# Substitutions in a minibinder against a Methanobacterium EVE domain

The binder covers a surface of the Methanobacterium EVE domain-containing protein that is built mostly from loops, with some helix and strand residues. The patch is rich in lysine and also presents arginine, aromatic rings and several acidic side chains. The binder is a helical protein of 87 residues.

Target sequence: MVNYWLWVAKEDSMNDNDEVGSCQRWDGCDPDTEIGDYVLIYRISPHRDIKYLGEITKDCFLNTSKLPNEEYYCEFKILSNFEDELELKDMKDETELVEWYPLKNKFHKRLFSITEDYWKVLEKLIISKNQSSKDVFLN

Starting binder sequence: GIATSYDVSKLLDKLFNEINKYAKTDEEMKEVLEKFIKDNGISEKVAEILREYLDAFIEIGKKDDNSKELLNLLFDAQDEIVKVLRQ

The two are predicted to dock like this:
């Protein structure tokens, strides 16, 4: 079963190479994360948008080197770099997202699980702005 | 086991699920937190961190363009709670 995630990323969280196919490390992933899971990356201010789709390429493991704030790490490959980002204002305008936990709580955490129902809404919105992304989202 | 930022994140999820379900006002959010503290046997040291966190979350939440402040607030609260849980 594939899981869907949202990573709320600070501006310096990702390495500089954000091209499709590049590898990124996700600090603070969920321990239930598995290879083949998908992640959307929401960028905080000044962007306030969902910019990237990633696919998990390494299983999550606990990094104990950051005591007391140790975190689970995983890696993902960028599958899409959206040319027309899904902006915070677009999400706030979508009635199907009004009760969506990350939006309702102002993206207050760095990690959220996304249900399949909300993933389909996000997918629809992203594809409406980025027609080329349709092939990257699984049918 | 060793307390992690993930463990604290799950605690905050549980709290915000209760807040979203039962609270319509800032005062009600604080009442939900006090019930959450009691119902979950939260130590007074952690409870005080949660009270300060919720107070700040409410005030920062009133601002425009608050996403960076909210994220930094979360990191600080998680760090403090993890430290307490490991003492």
């Amino acid at each position: 079963m594939v899981n869907y995630w949202l990573w709320v990323a600070k501006e310096d969280s990702m390495n500089d190479n954000d091209e499709v196919g590049s590898c990124q490390r996700w600090d603070g992933c969920d321990p239930d994360t598995e290879i083949g899971d998908y992640v959307l990356i929401y960028r905080i201010s000044p962007h306030r948008d969902i910019k990237y789709l990633g696919e998990i390429t390494k299983d999550c493991f606990l990094n104990t080197s950051k005591l007391p704030n140790e975190e689970y790490y995983c890696e993902f490959k960028i599958l899409s770099n959206f040319e027309d980002e899904l902006e915070l204002k677009d999400m706030k305008d979508e009635t199907e997202l009004v009760e969506w936990y990350p939006l309702k709580n102002k993206f207050h955490k760095r990690l959220f699980s996304i249900t399949e129902d909300y993933w389909k809404v996000l997918e629809k919105l992203i594809i409406s702005k980025n027609q080329s992304s349709k092939d990257v989202f699984l049918n | 086991g060793i307390a992690t930022s993930y463990d604290v994140s799950k605690l905050l999820d549980k709290l915000f699920n209760e807040i979203n379900k039962y609270a319509k006002t800032d005062e009600e959010m604080k009442e939900v937190l006090e019930k959450f503290i009691k119902d979950n046997g939260i130590s007074e040291k952690v409870a005080e961190i949660l009270r300060e966190y919720l107070d700040a979350f409410i005030e920062i939440g009133k601002k425009d363009d608050n996403s960076k402040e909210l994220l930094n607030l979360l990191f600080d609260a998680q760090d403090e709670i993890v430290k307490v849980l490991r003492q």

All structures and outcomes described here are computed, and none is measured. Each mutant is made from and compared with the working design, the best design up to that point.

## The ends of helices 1 and 4

The first mutant changes binder asparagine 20, a helix 1 residue resting against target Lys104, to aspartate. Compared with the working design, it produces looser predicted binding and is not kept. The model cannot place this mutant reliably, so no contacts explain why an acid fares poorly beside a lysine.

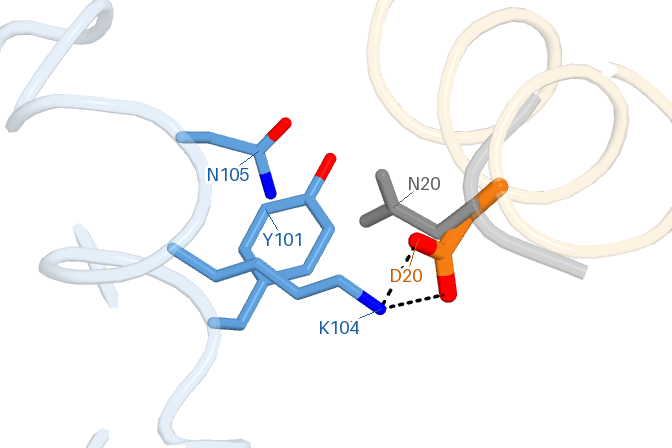
Asparagine 20 to aspartate, with the old side chain in gray, the new one in orange, and target Tyr101, Lys104 and Asn105 in blue. Throughout, dashed lines are the polar contacts of just the one model drawn; the discussion ignores those that don't recur across predictions.

The next mutant combines isoleucine 2 to valine, tyrosine 53 to arginine and lysine 83 to asparagine. Binder Ile2 and Tyr53 graze target Glu70 and His108, respectively, while Lys83 in helix 4 lies against target Pro68. With these substitutions, the prediction is that the binder may well bind less avidly, and all are dropped. No dependable complex emerges. Arginine may be unwelcome near the target's lysines, but its effect is not isolated.

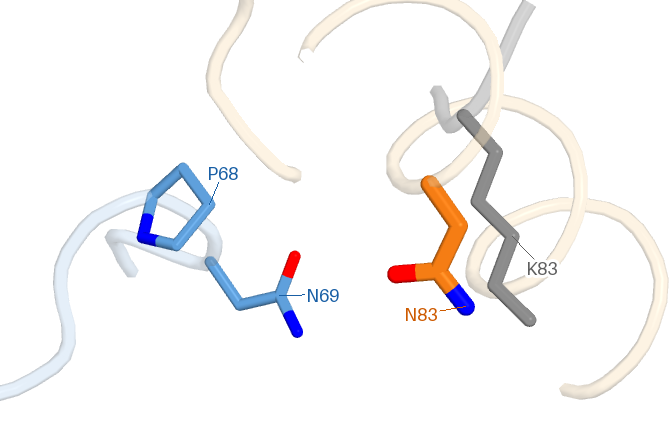
Lysine 83 to asparagine, with target Pro68 and Asn69.

Asparagine 20 to phenylalanine puts an aromatic ring at the binder position that meets target Lys104. Per the model, binding moves downward, and the binder's placement is uncertain. Since both a similarly sized acid and a large ring fare worse, this position may prefer a compact, neutral polar group. Asn20 stays.

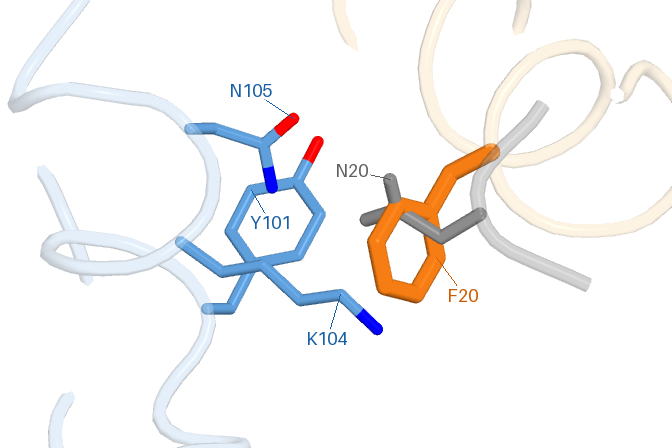
Asparagine 20 to phenylalanine, with target Tyr101, Lys104 and Asn105.

## Helices 3 and 4 and their connecting loop

Phenylalanine 57 to leucine is tested with leucine 70 to lysine and leucine 71 to valine. Binder Phe57 in helix 3 contacts target His108; in helix 4, Leu70 meets target Lys106, and Leu71 sits among target Lys10, Ile44, Lys109 and Arg110. The predicted effect on binding is detrimental, and the set is discarded. The new contacts cannot be assigned. Smaller side chains could leave gaps, and the added lysine could repel target Lys106.

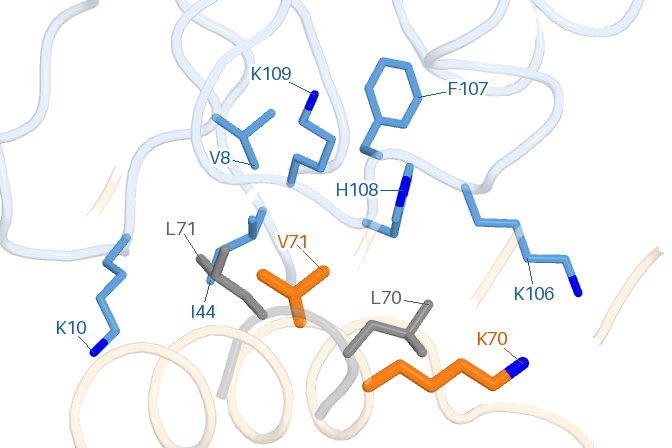
Leucine 71 to valine and leucine 70 to lysine, with target residues including Lys10, Ile44, Lys106 and Lys109.

Another mutant carries asparagine 17 to serine, phenylalanine 57 to arginine and aspartate 65 to phenylalanine. Binder Asn17 in helix 1 brushes target Tyr101, and Phe57 leans on target His108. Asp65, in a binder loop, forms a hydrogen bond to target Ser45 and a salt bridge with target Arg48. Once these substitutions are made, the binder is expected to grip about as tightly as the working design, which stays in place.

Ser17 still only brushes Tyr101. Arg57 keeps the His108 contact and hydrogen-bonds to target Asn105, Phe65 settles against target Leu88, Lys106 and Phe107, and binder Leu70 reaches His108. Binder Phe16, Asn20 and Ser67 lose their packing against target Tyr101, Lys104 and Ile44, respectively, so gains and losses may cancel.

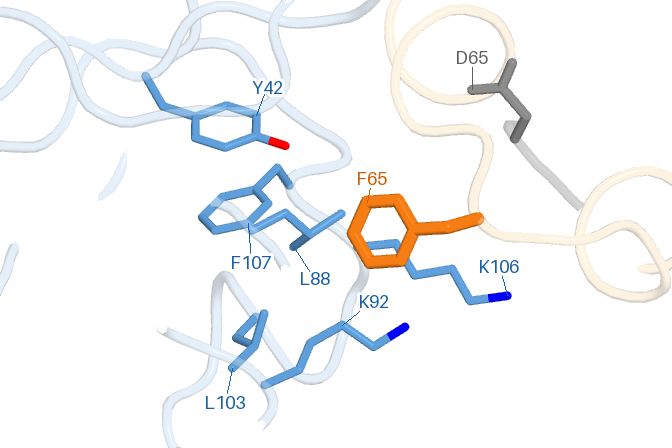
Aspartate 65 to phenylalanine, with the old binder laid onto the new pose and target residues including Leu88, Lys106 and Phe107.

## The contact faces of helices 1 and 4

Aspartate 13 to asparagine removes the charge from a helix 1 residue that hydrogen-bonds to target Tyr101 and forms a salt bridge with target Lys109. Against the working design, this produces looser modelled binding, and Asp13 is retained. No trustworthy pose is found. Asparagine has nearly the same shape as aspartate, which suggests that the charge matters.

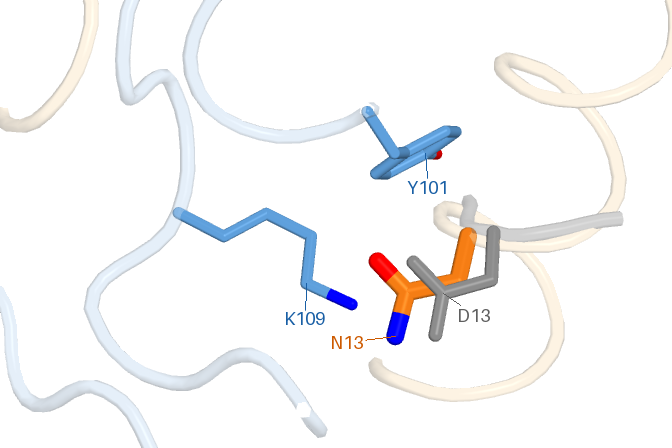
Aspartate 13 to asparagine, laid onto the earlier design's pose, with target Tyr101 and Lys109.

Aspartate 13 to serine comes with lysine 68 to phenylalanine and arginine 86 to valine. Besides the links from Asp13 to target Tyr101 and Lys109, this set involves helix 4, where Lys68 touches target Ile44. Binder Arg86 lies against target Pro68, hydrogen-bonds to its backbone and pairs with target Glu70. By prediction, this mutant may well bind less avidly, and it is set aside. Its position is unresolved, but removing the charges behind both salt bridges is a plausible cause.

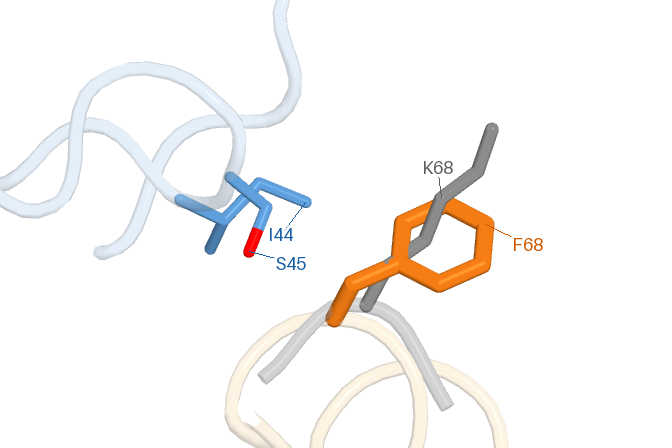
Lysine 68 to phenylalanine, laid onto the earlier design's pose, with target Ile44 and Ser45.

Aspartate 13 to glutamate lengthens the binder side chain facing target Tyr101 and Lys109 while preserving its charge. Per the model, binding moves downward, with no well-defined complex, and the substitution is dropped. Taken with the asparagine and serine mutants, this suggests that the site needs both a negative charge and aspartate's short reach.

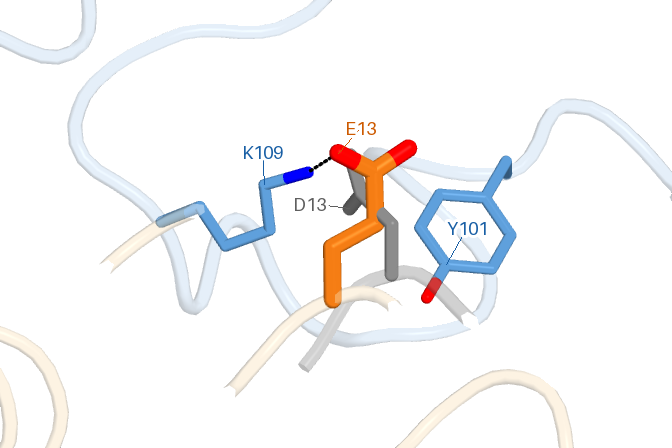
Aspartate 13 to glutamate, with target Tyr101 and Lys109.

The following mutant joins alanine 3 to asparagine, lysine 21 to proline and phenylalanine 75 to leucine. Binder Ala3 skims target Glu70, Lys21 has no lasting contact, and Phe75 in helix 4 lies against target Lys10 and Arg110. The computed effect on binding is detrimental, and none of the three is kept. The pose is too uncertain to interpret. Proline could disturb helix 1, and leucine lacks the aromatic face that suits positively charged neighbors.

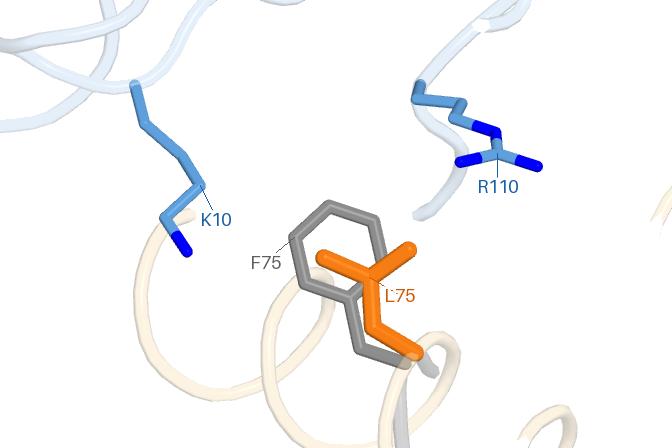
Phenylalanine 75 to leucine, with target Lys10 and Arg110.

Phenylalanine 16 to lysine replaces a helix 1 ring that sits against target Tyr101 and His108. Once it is made, the binder is predicted to grip more loosely than the working design, so Phe16 stays. The model settles on no reliable arrangement. Lysine probably sacrifices aromatic packing while bringing positive charge to an already basic surface.

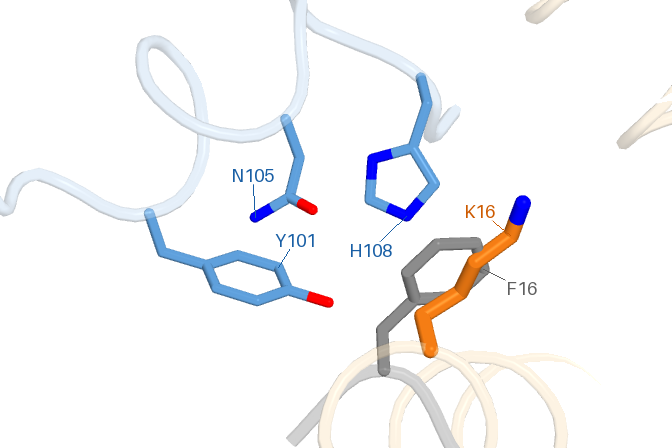
Phenylalanine 16 to lysine, with target Tyr101, Asn105 and His108.

Phenylalanine 16 to leucine is combined with asparagine 20 to arginine and aspartate 79 to lysine. Binder Phe16 meets target Tyr101 and His108, Asn20 meets target Lys104, and Asp79 in helix 4 touches and hydrogen-bonds to target Asn69. The combination produces looser predicted binding and is discarded. Its contacts are undetermined. The lost ring, the bulk at position 20 and the added positive charge could each contribute.

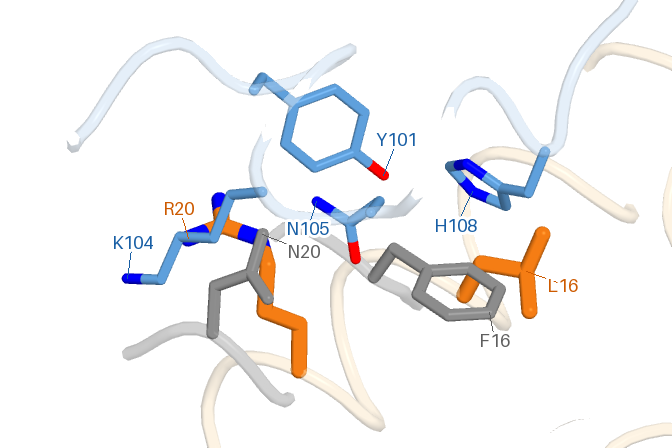
Asparagine 20 to arginine and phenylalanine 16 to leucine, with target Tyr101, Lys104, Asn105 and His108.

A helix 4 mutant carries serine 67 to leucine, phenylalanine 75 to methionine and valine 82 to histidine. Binder Ser67 contacts target Ile44, Phe75 rests on target Lys10 and Arg110, and Val82 just reaches target Pro68 and Asn69. With this set, the model indicates that the binder may well bind less avidly, and the working design stands. No clear binding mode appears. Both mutants lacking Phe75 fare worse, hinting that the ring matters, although neither tests it alone.

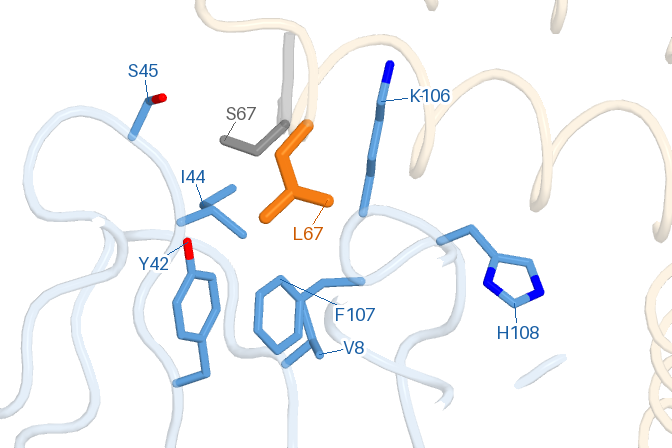
Serine 67 to leucine, with target residues including Tyr42, Ile44, Ser45 and Phe107.

## Around target Lys106 and outside the contact face

Glycine 61 to proline alters the binder loop after helix 3, where the glycine backbone hydrogen-bonds to target Lys106. Per the model, binding moves sharply upward, and this mutant becomes the working design.

Pro61 packs against Lys106 in place of the hydrogen bond, and the binder shifts on the target. Binder Ile2 and Thr4 now rest on target Glu70 and Tyr72, and the backbone of binder Ser5 hydrogen-bonds to target Glu71. Binder Asp65 loses its hydrogen bond to target Ser45 and its salt bridge with Arg48, and binder Ser67 leaves target Ile44. Proline restricts the backbone, so it may favor an orientation that engages the binder's N-terminus.

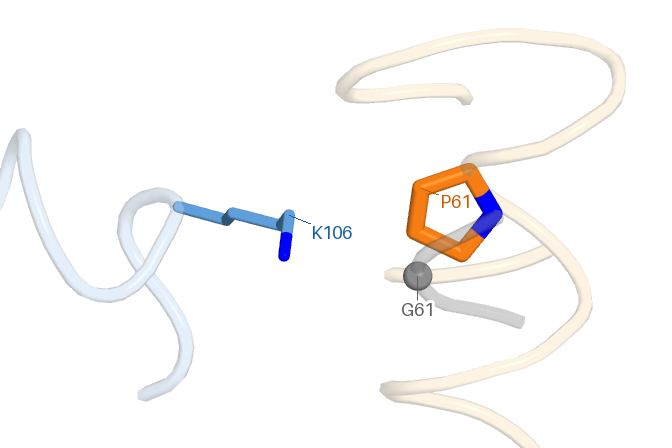
Glycine 61 to proline, with target Lys106.

Alanine 77 to lysine changes a helix 4 residue with no persistent target contact. The predicted effect on binding is favorable, and Lys77 is carried forward with Pro61. The lysine makes no consistent contact either, so the interface does not explain the gain.

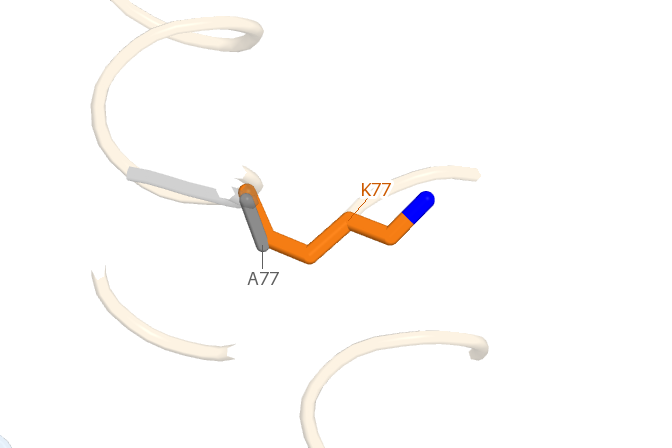
Alanine 77 to lysine, with no target residue close enough to draw.

Lysine 24 to glutamate reverses the charge of a binder loop residue that has no regular partner on the target. Once it is made, the binder is expected to grip about as tightly as the working design, which keeps Lys24. Glutamate likewise finds no partner, probably explaining why the charge matters little here.

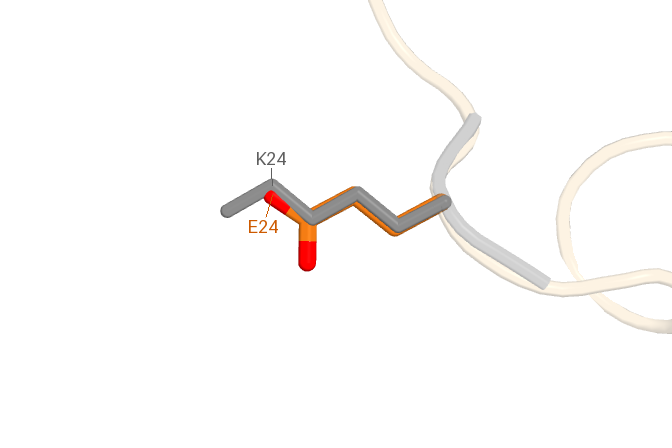
Lysine 24 to glutamate, with no target residue near enough to show.

Proline 61 to glycine is tested with leucine 71 to tyrosine and leucine 73 to glutamate. In the working design, Pro61 rests on target Lys106, Leu71 touches target Ile44, and Leu73 in helix 4 has no stable target contact. Together the substitutions produce tighter predicted binding, and all are adopted.

Tyr71 keeps the Ile44 contact and adds a hydrogen bond to the backbone of target Lys106. Gly61 and Glu73 make no sustained contact, but the backbones of binder Phe57, Ile58 and Ile60 now hydrogen-bond to Lys106. Binder Asp64 loses a salt bridge with target Arg48, and Asp65 loses a backbone hydrogen bond to Arg48 and a salt bridge with target Lys92. The network around Lys106 may outweigh these losses, although no single substitution can be credited. Proline appears dispensable in this combination.

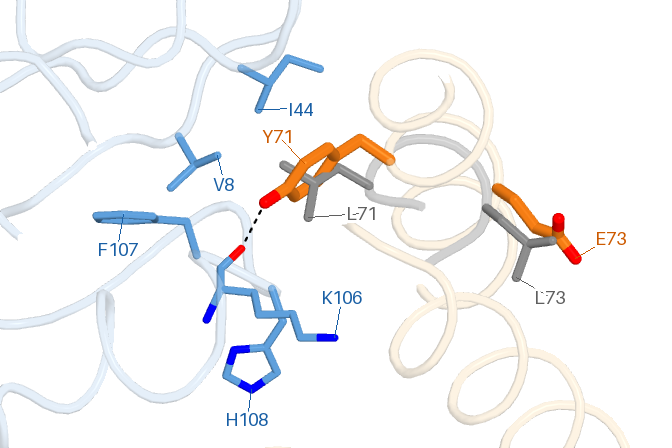
Leucine 71 to tyrosine and leucine 73 to glutamate, with target Val8, Ile44, Lys106, Phe107 and His108.

## The whole interface

This last mutant is the best design overall, with far better predicted binding than the start and a confidently modelled interface. It differs from the start by leucine 71 to tyrosine, leucine 73 to glutamate and alanine 77 to lysine.

Final binder sequence: GIATSYDVSKLLDKLFNEINKYAKTDEEMKEVLEKFIKDNGISEKVAEILREYLDAFIEIGKKDDNSKELYNELFDKQDEIVKVLRQ

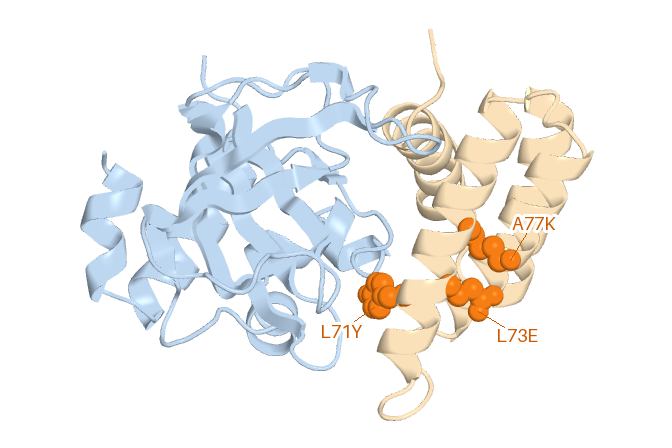
The final complex, with the target in pale blue, the binder in pale orange and the side chains that differ from the start as orange spheres.

The predictions favor a binder that surrounds the target segment from Tyr101 to Arg110. Single substitutions give the clearest support on helix 1: a short acid at position 13 for target Tyr101 and Lys109, an aromatic ring at 16 for Tyr101 and His108, and a compact neutral amide at 20 beside Lys104.

Evidence from combined substitutions is less direct. It favors phenylalanine at binder position 75 against target Lys10 and Arg110, and tyrosine at 71 between target Ile44 and the Lys106 backbone, with the binder's backbone at 57, 58 and 60 also holding Lys106. The binder's N-terminus and Arg86 cover target Pro68 to Tyr72, and lysine at binder position 77 helps for reasons the contacts do not show.

The predictions argue against neutralizing or lengthening Asp13, putting lysine at 16, or placing an acid or a large ring at 20. More tentatively, they also disfavor removing the ring at 75 or shrinking the side chain at 71.